Q: A phenylalanine lies on a strand of this target, near two tyrosines and an arginine. The protein is a CopG family transcriptional regulator from Bacillales, and the binder is a nanobody.

Target: MKRITFATPEELIQHCQSEEVSLVVEYRDEVNKQRQVILTGEQLEEAQSYLNFSKSEAYYRKDGLFYEVIAGWK

Starting nanobody: QVQLVESGGGLVQAGGSLRLSCAASGITISDSIMAWYRQDPGKQRALVARIFSPDETEYDDSVKGRFTISRDNAKNTVHLQMNSLKPEDTAVYYCNAIDFERQEGYWGQGTQVTVSS

Predicted complex (target, then binder):
């Protein structure tokens, strides 16, 4: 799996929209429950809200490869 | 009609081994992120192992070197080989799939693993 780092949430959102990929975010919510959300298109505008949760991980698939997203602003 | 069916759980003595299987239908696991999670009574599900295409894997630190996740793309099945089992490995184990084609996540119904001392 490749790792890709974004310095801001806006860079992440623009990257995923331009590449036309869905972003998967796995996180623990405010009651410590494991959650998964899949963001595509305009839903990607919400990515920061999910990535702000603790123990969050995000990734997407492009051309048969998986990319782990590193939130550089955290 | 996506379905994940776990099997292979049971009662085993400490130091023993179990092999869990997750048979998937309605999705192609080679295009999915497949994982095993565990759930303890009164607690939330926690990641145990994850496999990405083609065969990149990720493990919780507590199971590294003891558990191995693998997939059989021809049979559309994911496995968890659980070696050197400990009483603290006792939990319900769930198969999880993230399907990028449908943009949805799926869960199995779980299989109980009980490790006696």
């Amino acid at each position: 799996m490749k790792r890709i780092t974004f310095a801001t949430p806006e860079e992440l959102i623009q990257h995923c929209q331009s590449e036309e990929v869905s972003l998967v975010v796995e996180y623990r919510d405010e009651v410590n429950k494991q959650r998964q959300v899949i963001l595509t298109g305009e839903q990607l505008e919400e990515a920061q809200s999910y990535l702000n949760f603790s123990k969050s991980e995000a990734y997407y698939r492009k051309d048969g490869l998986f990319y782990e997203v590193i939130a550089g602003w955290k | 009609q996506v379905q994940l069916v776990e099997s292979g759980g049971g009662l085993v003595q400490a130091g023993g081994s179990l092999r869990l299987s997750c048979a998937a239908s309605g999705i192609t696991i080679s295009d999915s992120i497949m994982a095993w999670y565990r759930q303890d009574p009164g607690k939330q599900r926690a990641l145990v192992a994850r496999i990405f295409s083609p065969d990149e894997t990720e493990y919780d630190d507590s199971v590294k070197g003891r558990f191995t996740i693998s997939r059989d793309n021809a049979k559309n099945t994911v496995h968890l080989q659980m070696n050197s089992l400990k009483p603290e490995d006792t939990a319900v184990y769930y198969c999880n799939a993230i399907d990028f084609e449908r943009q949805e996540g799926y869960w199995g119904q779980g299989t109980q693993v009980t490790v006696s001392s």

How should I read the comparisons?

A: Every complex is a computer model, so every binding outcome is a prediction. Each round alters the parent, the best design so far. Changed residues are the nanobody's, numbered sequentially, and the partners they touch are the target's.

Q: The first round makes N96V, I98F and G105D in CDR3. N96 hydrogen-bonds to Q36, I98 rests against V24 and Q36, and G105 grazes Q36 and I38. What happens?

A: Predicted binding is weaker, with no reliable placement on the target. Phenylalanine may be too bulky here.

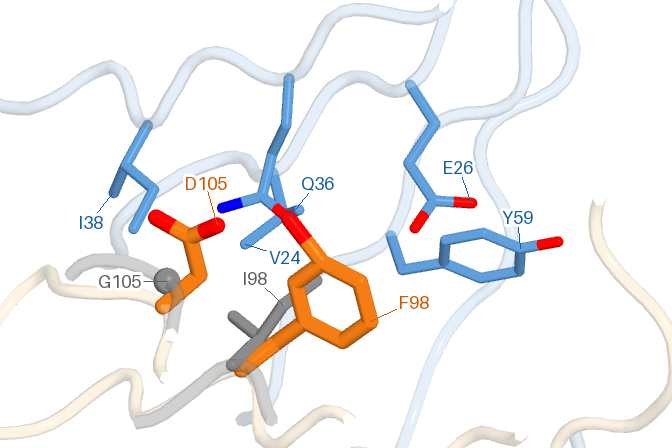
I98F and G105D near V24, Q36 and I38, with old side chains gray, new ones orange and target residues blue. These views use one predicted model apiece and draw its polar contacts as dashes; the text goes by what most predictions agree on, which may be fewer bonds.

Q: What about S32L and I33T in CDR1? S32 brushes F66, and I33 lies against Y59 and F66.

A: They are predicted to impair binding, and the pose is uncertain. Polar threonine may suit those rings less well.

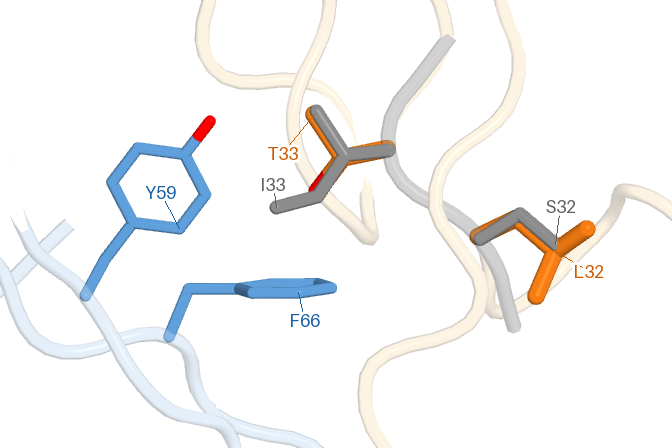
I33T and S32L near Y59 and F66, overlaid on the parent's pose.

Q: Next come E56N and E58M in CDR2, with Q103A in CDR3. E56 touches M1 and hydrogen-bonds to its backbone, E58 sits near E57, and Q103 hydrogen-bonds to S22 and touches T40.

A: This design is predicted to bind far more tightly and becomes the parent. N56 skims M1 and Y59, M58 meets Q34, and A103 keeps T40. The nanobody shifts: its I33 moves to V24, while its framework Y37 and L47 reach Q36 and Q34. Removing repulsion from E57 plausibly helps, though no change is isolated.

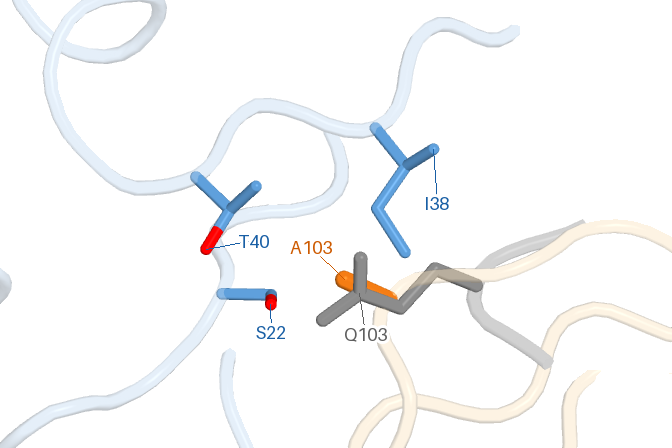
Q103A near S22, I38 and T40.

Q: And F52I with F100Q? F52 in CDR2 covers M1, Y59 and F66. F100 in CDR3 contacts V24, Y60, R61 and F66, and its backbone hydrogen-bonds to S22.

A: Predicted binding is much weaker, with no dependable pose. Glutamine is probably too polar for that patch.

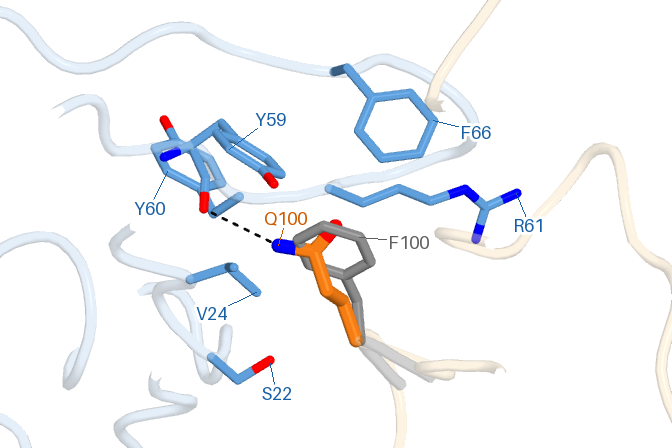
F100Q near V24, Y60, R61 and F66.

Q: In CDR2, R50 forms salt bridges with E26 and E57, and S53 touches F66. What do R50L and S53D do?

A: They are predicted to impair binding greatly, leaving the complex unsettled. Likely the acidic pair misses its positive partner.

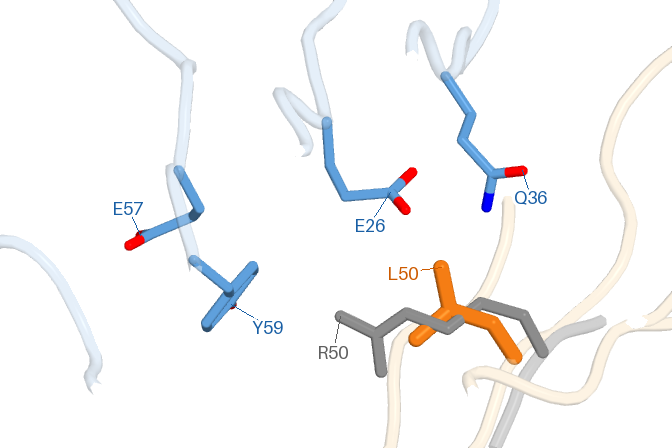
R50L near E26 and E57.

Q: How about S30I, R50K and A103S? S30 in CDR1 grazes F66, R50 holds those acids, and A103 rests on T40.

A: The variant is predicted to bind more weakly. I30 still only grazes F66, K50 keeps both bridges and hydrogen-bonds to Y59, and S103 hydrogen-bonds to S22. The pose shifts, losing the nanobody's I33, Y37 and L47 contacts with V24, Q36 and Q34, which may explain the cost.

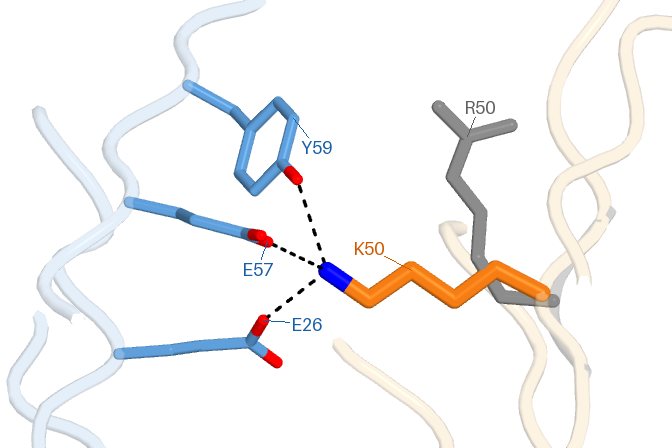
R50K near E26, E57 and Y59, with the parent overlaid on the new pose.

Q: Now D31E and S53G. D31 in CDR1 has a salt bridge to R61, and S53 leans on F66.

A: Predicted binding is stronger, and both carry forward. E31 keeps the bridge, while G53 hardly reaches F66. The contacts don't explain the gain.

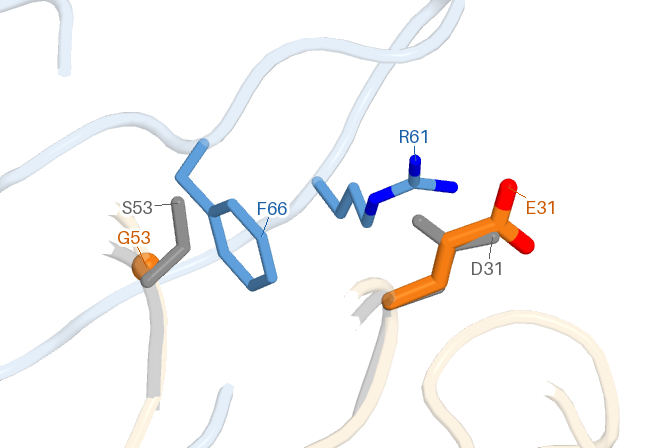
D31E and S53G near R61 and F66.

Q: What of R50Y, I98Y and F100Q? R50 pairs with E26, I98 contacts V24, Q36 and I38, and F100 spans V24, Y60, R61 and F66.

A: Binding is predicted to be far weaker, and no convincing pose emerges. Lost charge and added polarity on nonpolar surface could both contribute.

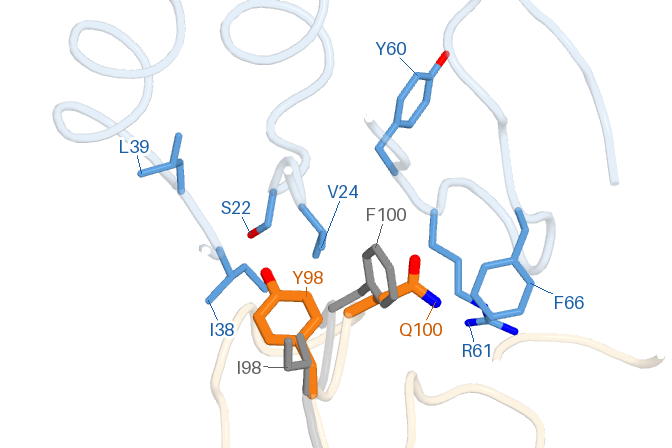
F100Q and I98Y near V24, I38, Y60, R61 and F66, overlaid on the parent's pose.

Q: E31I and M58Q replace the partners of R61 and Q34, respectively. The result?

A: A much weaker predicted binder, with uncertain placement. Isoleucine cannot form the salt bridge, and glutamine may pack less well than methionine.

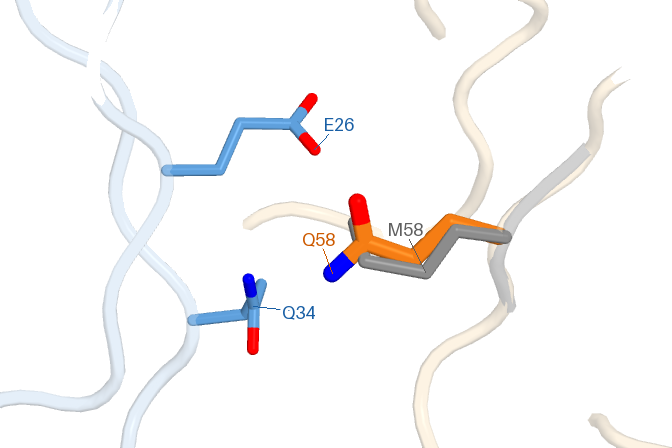
M58Q near E26 and Q34, overlaid on the parent's pose.

Q: And I33L with I98L? Both isoleucines touch V24, and I98 also touches Q36 and I38.

A: The pair is predicted to impair binding sharply. L33 contacts Y59 instead, L98 loses I38, and the nanobody's A103 leaves T40. Leucine is the same size, so branching may matter.

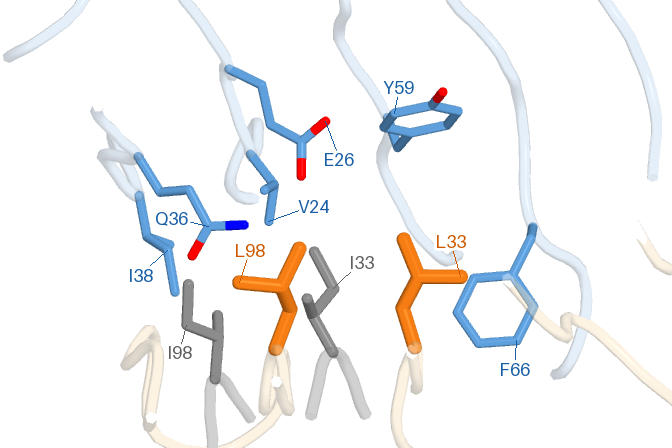
I98L and I33L near V24, Q36, I38 and Y59.

Q: Then S32D, R50L and D99Y. S32 brushes F66, R50 bridges to E26, and D99 in CDR3 skims I38.

A: Predicted binding is far weaker, without a trustworthy pose. Losing arginine's charge is again a suspect.

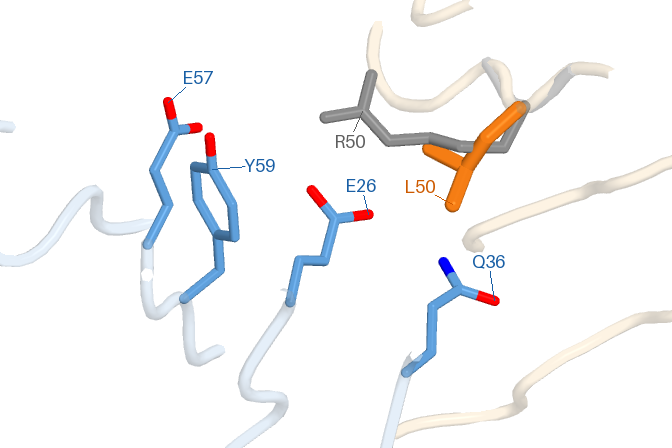
R50L near E26 and E57, overlaid on the parent's pose.

Q: What about F52V and N96Y? F52 covers M1, Y59 and F66, while N96 now just grazes Q36.

A: This variant is predicted to bind more tightly and takes over as parent. V52 keeps all three partners, and Y96 lightly touches Q36 and I38. The nanobody's R50 gains a hydrogen bond to Y59, and its F100 reaches that ring too. Perhaps the smaller valine makes room.

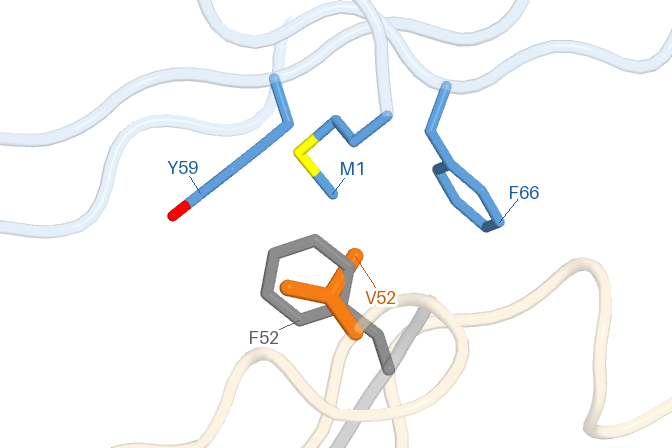
F52V near M1, Y59 and F66.

Q: Next are S32A and F100V. S32 skims F66, and F100 contacts V24, Y59, Y60, R61 and F66.

A: Predicted binding is about the same, so the parent stays. A32 still skims F66. V100 loses Y59 and F66, and the nanobody's I98 loses Q36, but its I33 reaches F66 and its E101 forms a salt bridge with R61, possibly compensating.

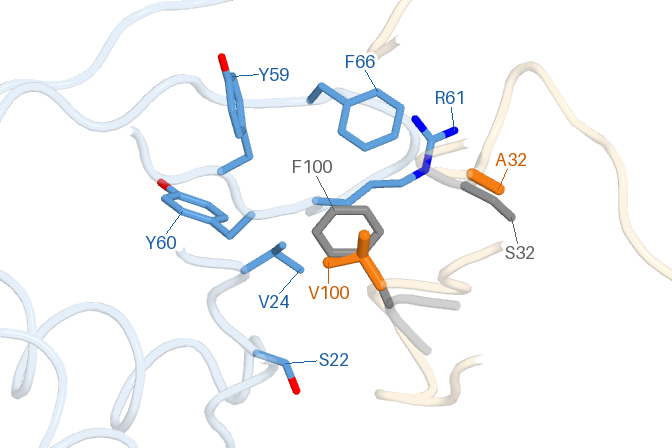
F100V and S32A near V24, Y60, R61 and F66.

Q: And I98L with G105A? I98 lies against V24, Q36 and I38, and G105 brushes I38.

A: They are predicted to impair binding severely. L98 keeps those partners, A105 makes no lasting contact, and the hydrogen bond to Q36 passes from the nanobody's Y37 to its Y96. These contacts hardly explain so large a loss.

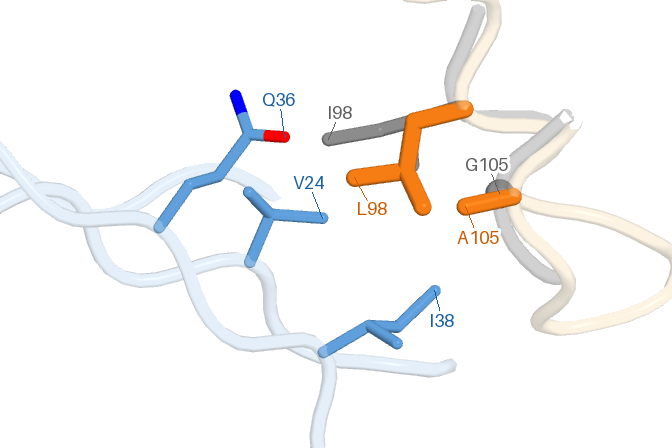
I98L and G105A near V24, Q36 and I38.

Q: How do E31D, M58T and A103Q fare? E31 touches R61, M58 touches E26 and Q34, and A103 touches T40.

A: Predicted binding is much weaker. D31 forms a salt bridge with R61, and Q103 adds a hydrogen bond to S22, but T58 only grazes E26 and E57. The nanobody's I98 loses Q36 and its F100 loses Y59. Lost packing seems to outweigh the polar gains.

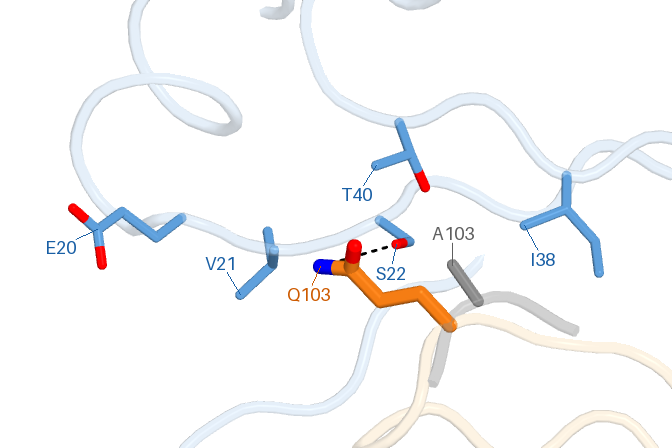
A103Q near S22 and T40.

Q: What about N56E and G105S? N56 hydrogen-bonds to Y59, and G105 skims I38.

A: The design is predicted to bind more weakly. E56 trades that bond for contact with M1, S105 has no steady partner, and the nanobody's Q44 hydrogen-bonds to K33. The lost Y59 bond may matter.

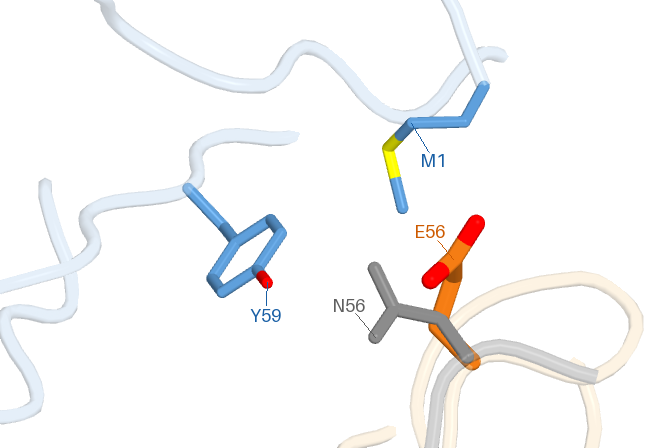
N56E near M1 and Y59.

Q: And F100L with A103Q? F100 spans V24, Y59, Y60, R61 and F66, and A103 sits on T40.

A: Predicted binding is far weaker, and the pose is unresolved. Glutamine may crowd T40, or leucine may fit poorly.

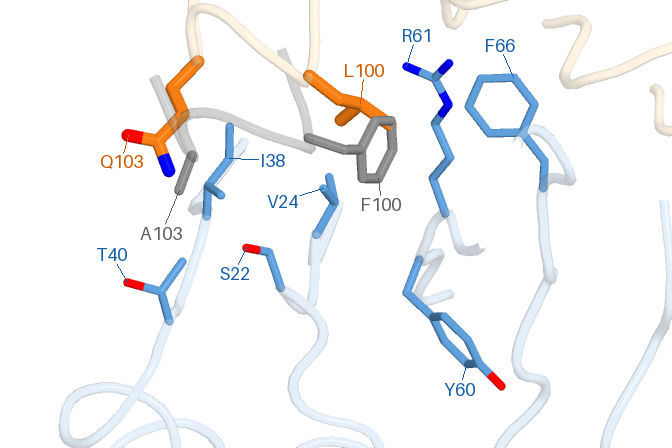
F100L and A103Q near V24, T40, Y60, R61 and F66.

Q: Which design is best overall?

A: The one carrying D31E, F52V, S53G, E56N, E58M, N96Y and Q103A. It is predicted to bind far more tightly than the start, with a confidently modeled interface.

Final nanobody: QVQLVESGGGLVQAGGSLRLSCAASGITISESIMAWYRQDPGKQRALVARIVGPDNTMYDDSVKGRFTISRDNAKNTVHLQMNSLKPEDTAVYYCYAIDFERAEGYWGQGTQVTVSS

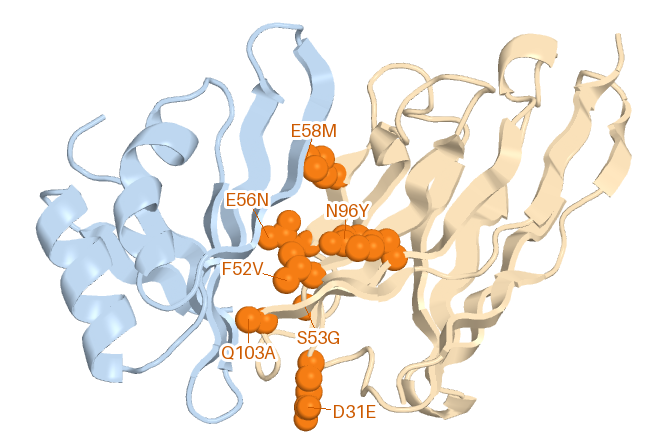
The final complex, target pale blue and nanobody pale orange, with changed side chains as orange spheres.

Q: What does this target want from a binder?

A: Changes come in groups, so individual preferences are inferences. The predictions favor nonpolar cover over the target's strands: the nanobody's I33 and I98 on V24, V52 on M1, Y59 and F66, and phenylalanine or possibly valine at 100 by Y60 and R61. Around these, they favor the nanobody's R50 against E26 and E57, E31 beside R61, N56 bonding to Y59, M58 on Q34, and a small A103 on T40.

They disfavor acids at nanobody positions 56 and 58, leucine or aromatics at 98, glutamine at 100, polar side chains at 103, and replacing R50 or G105.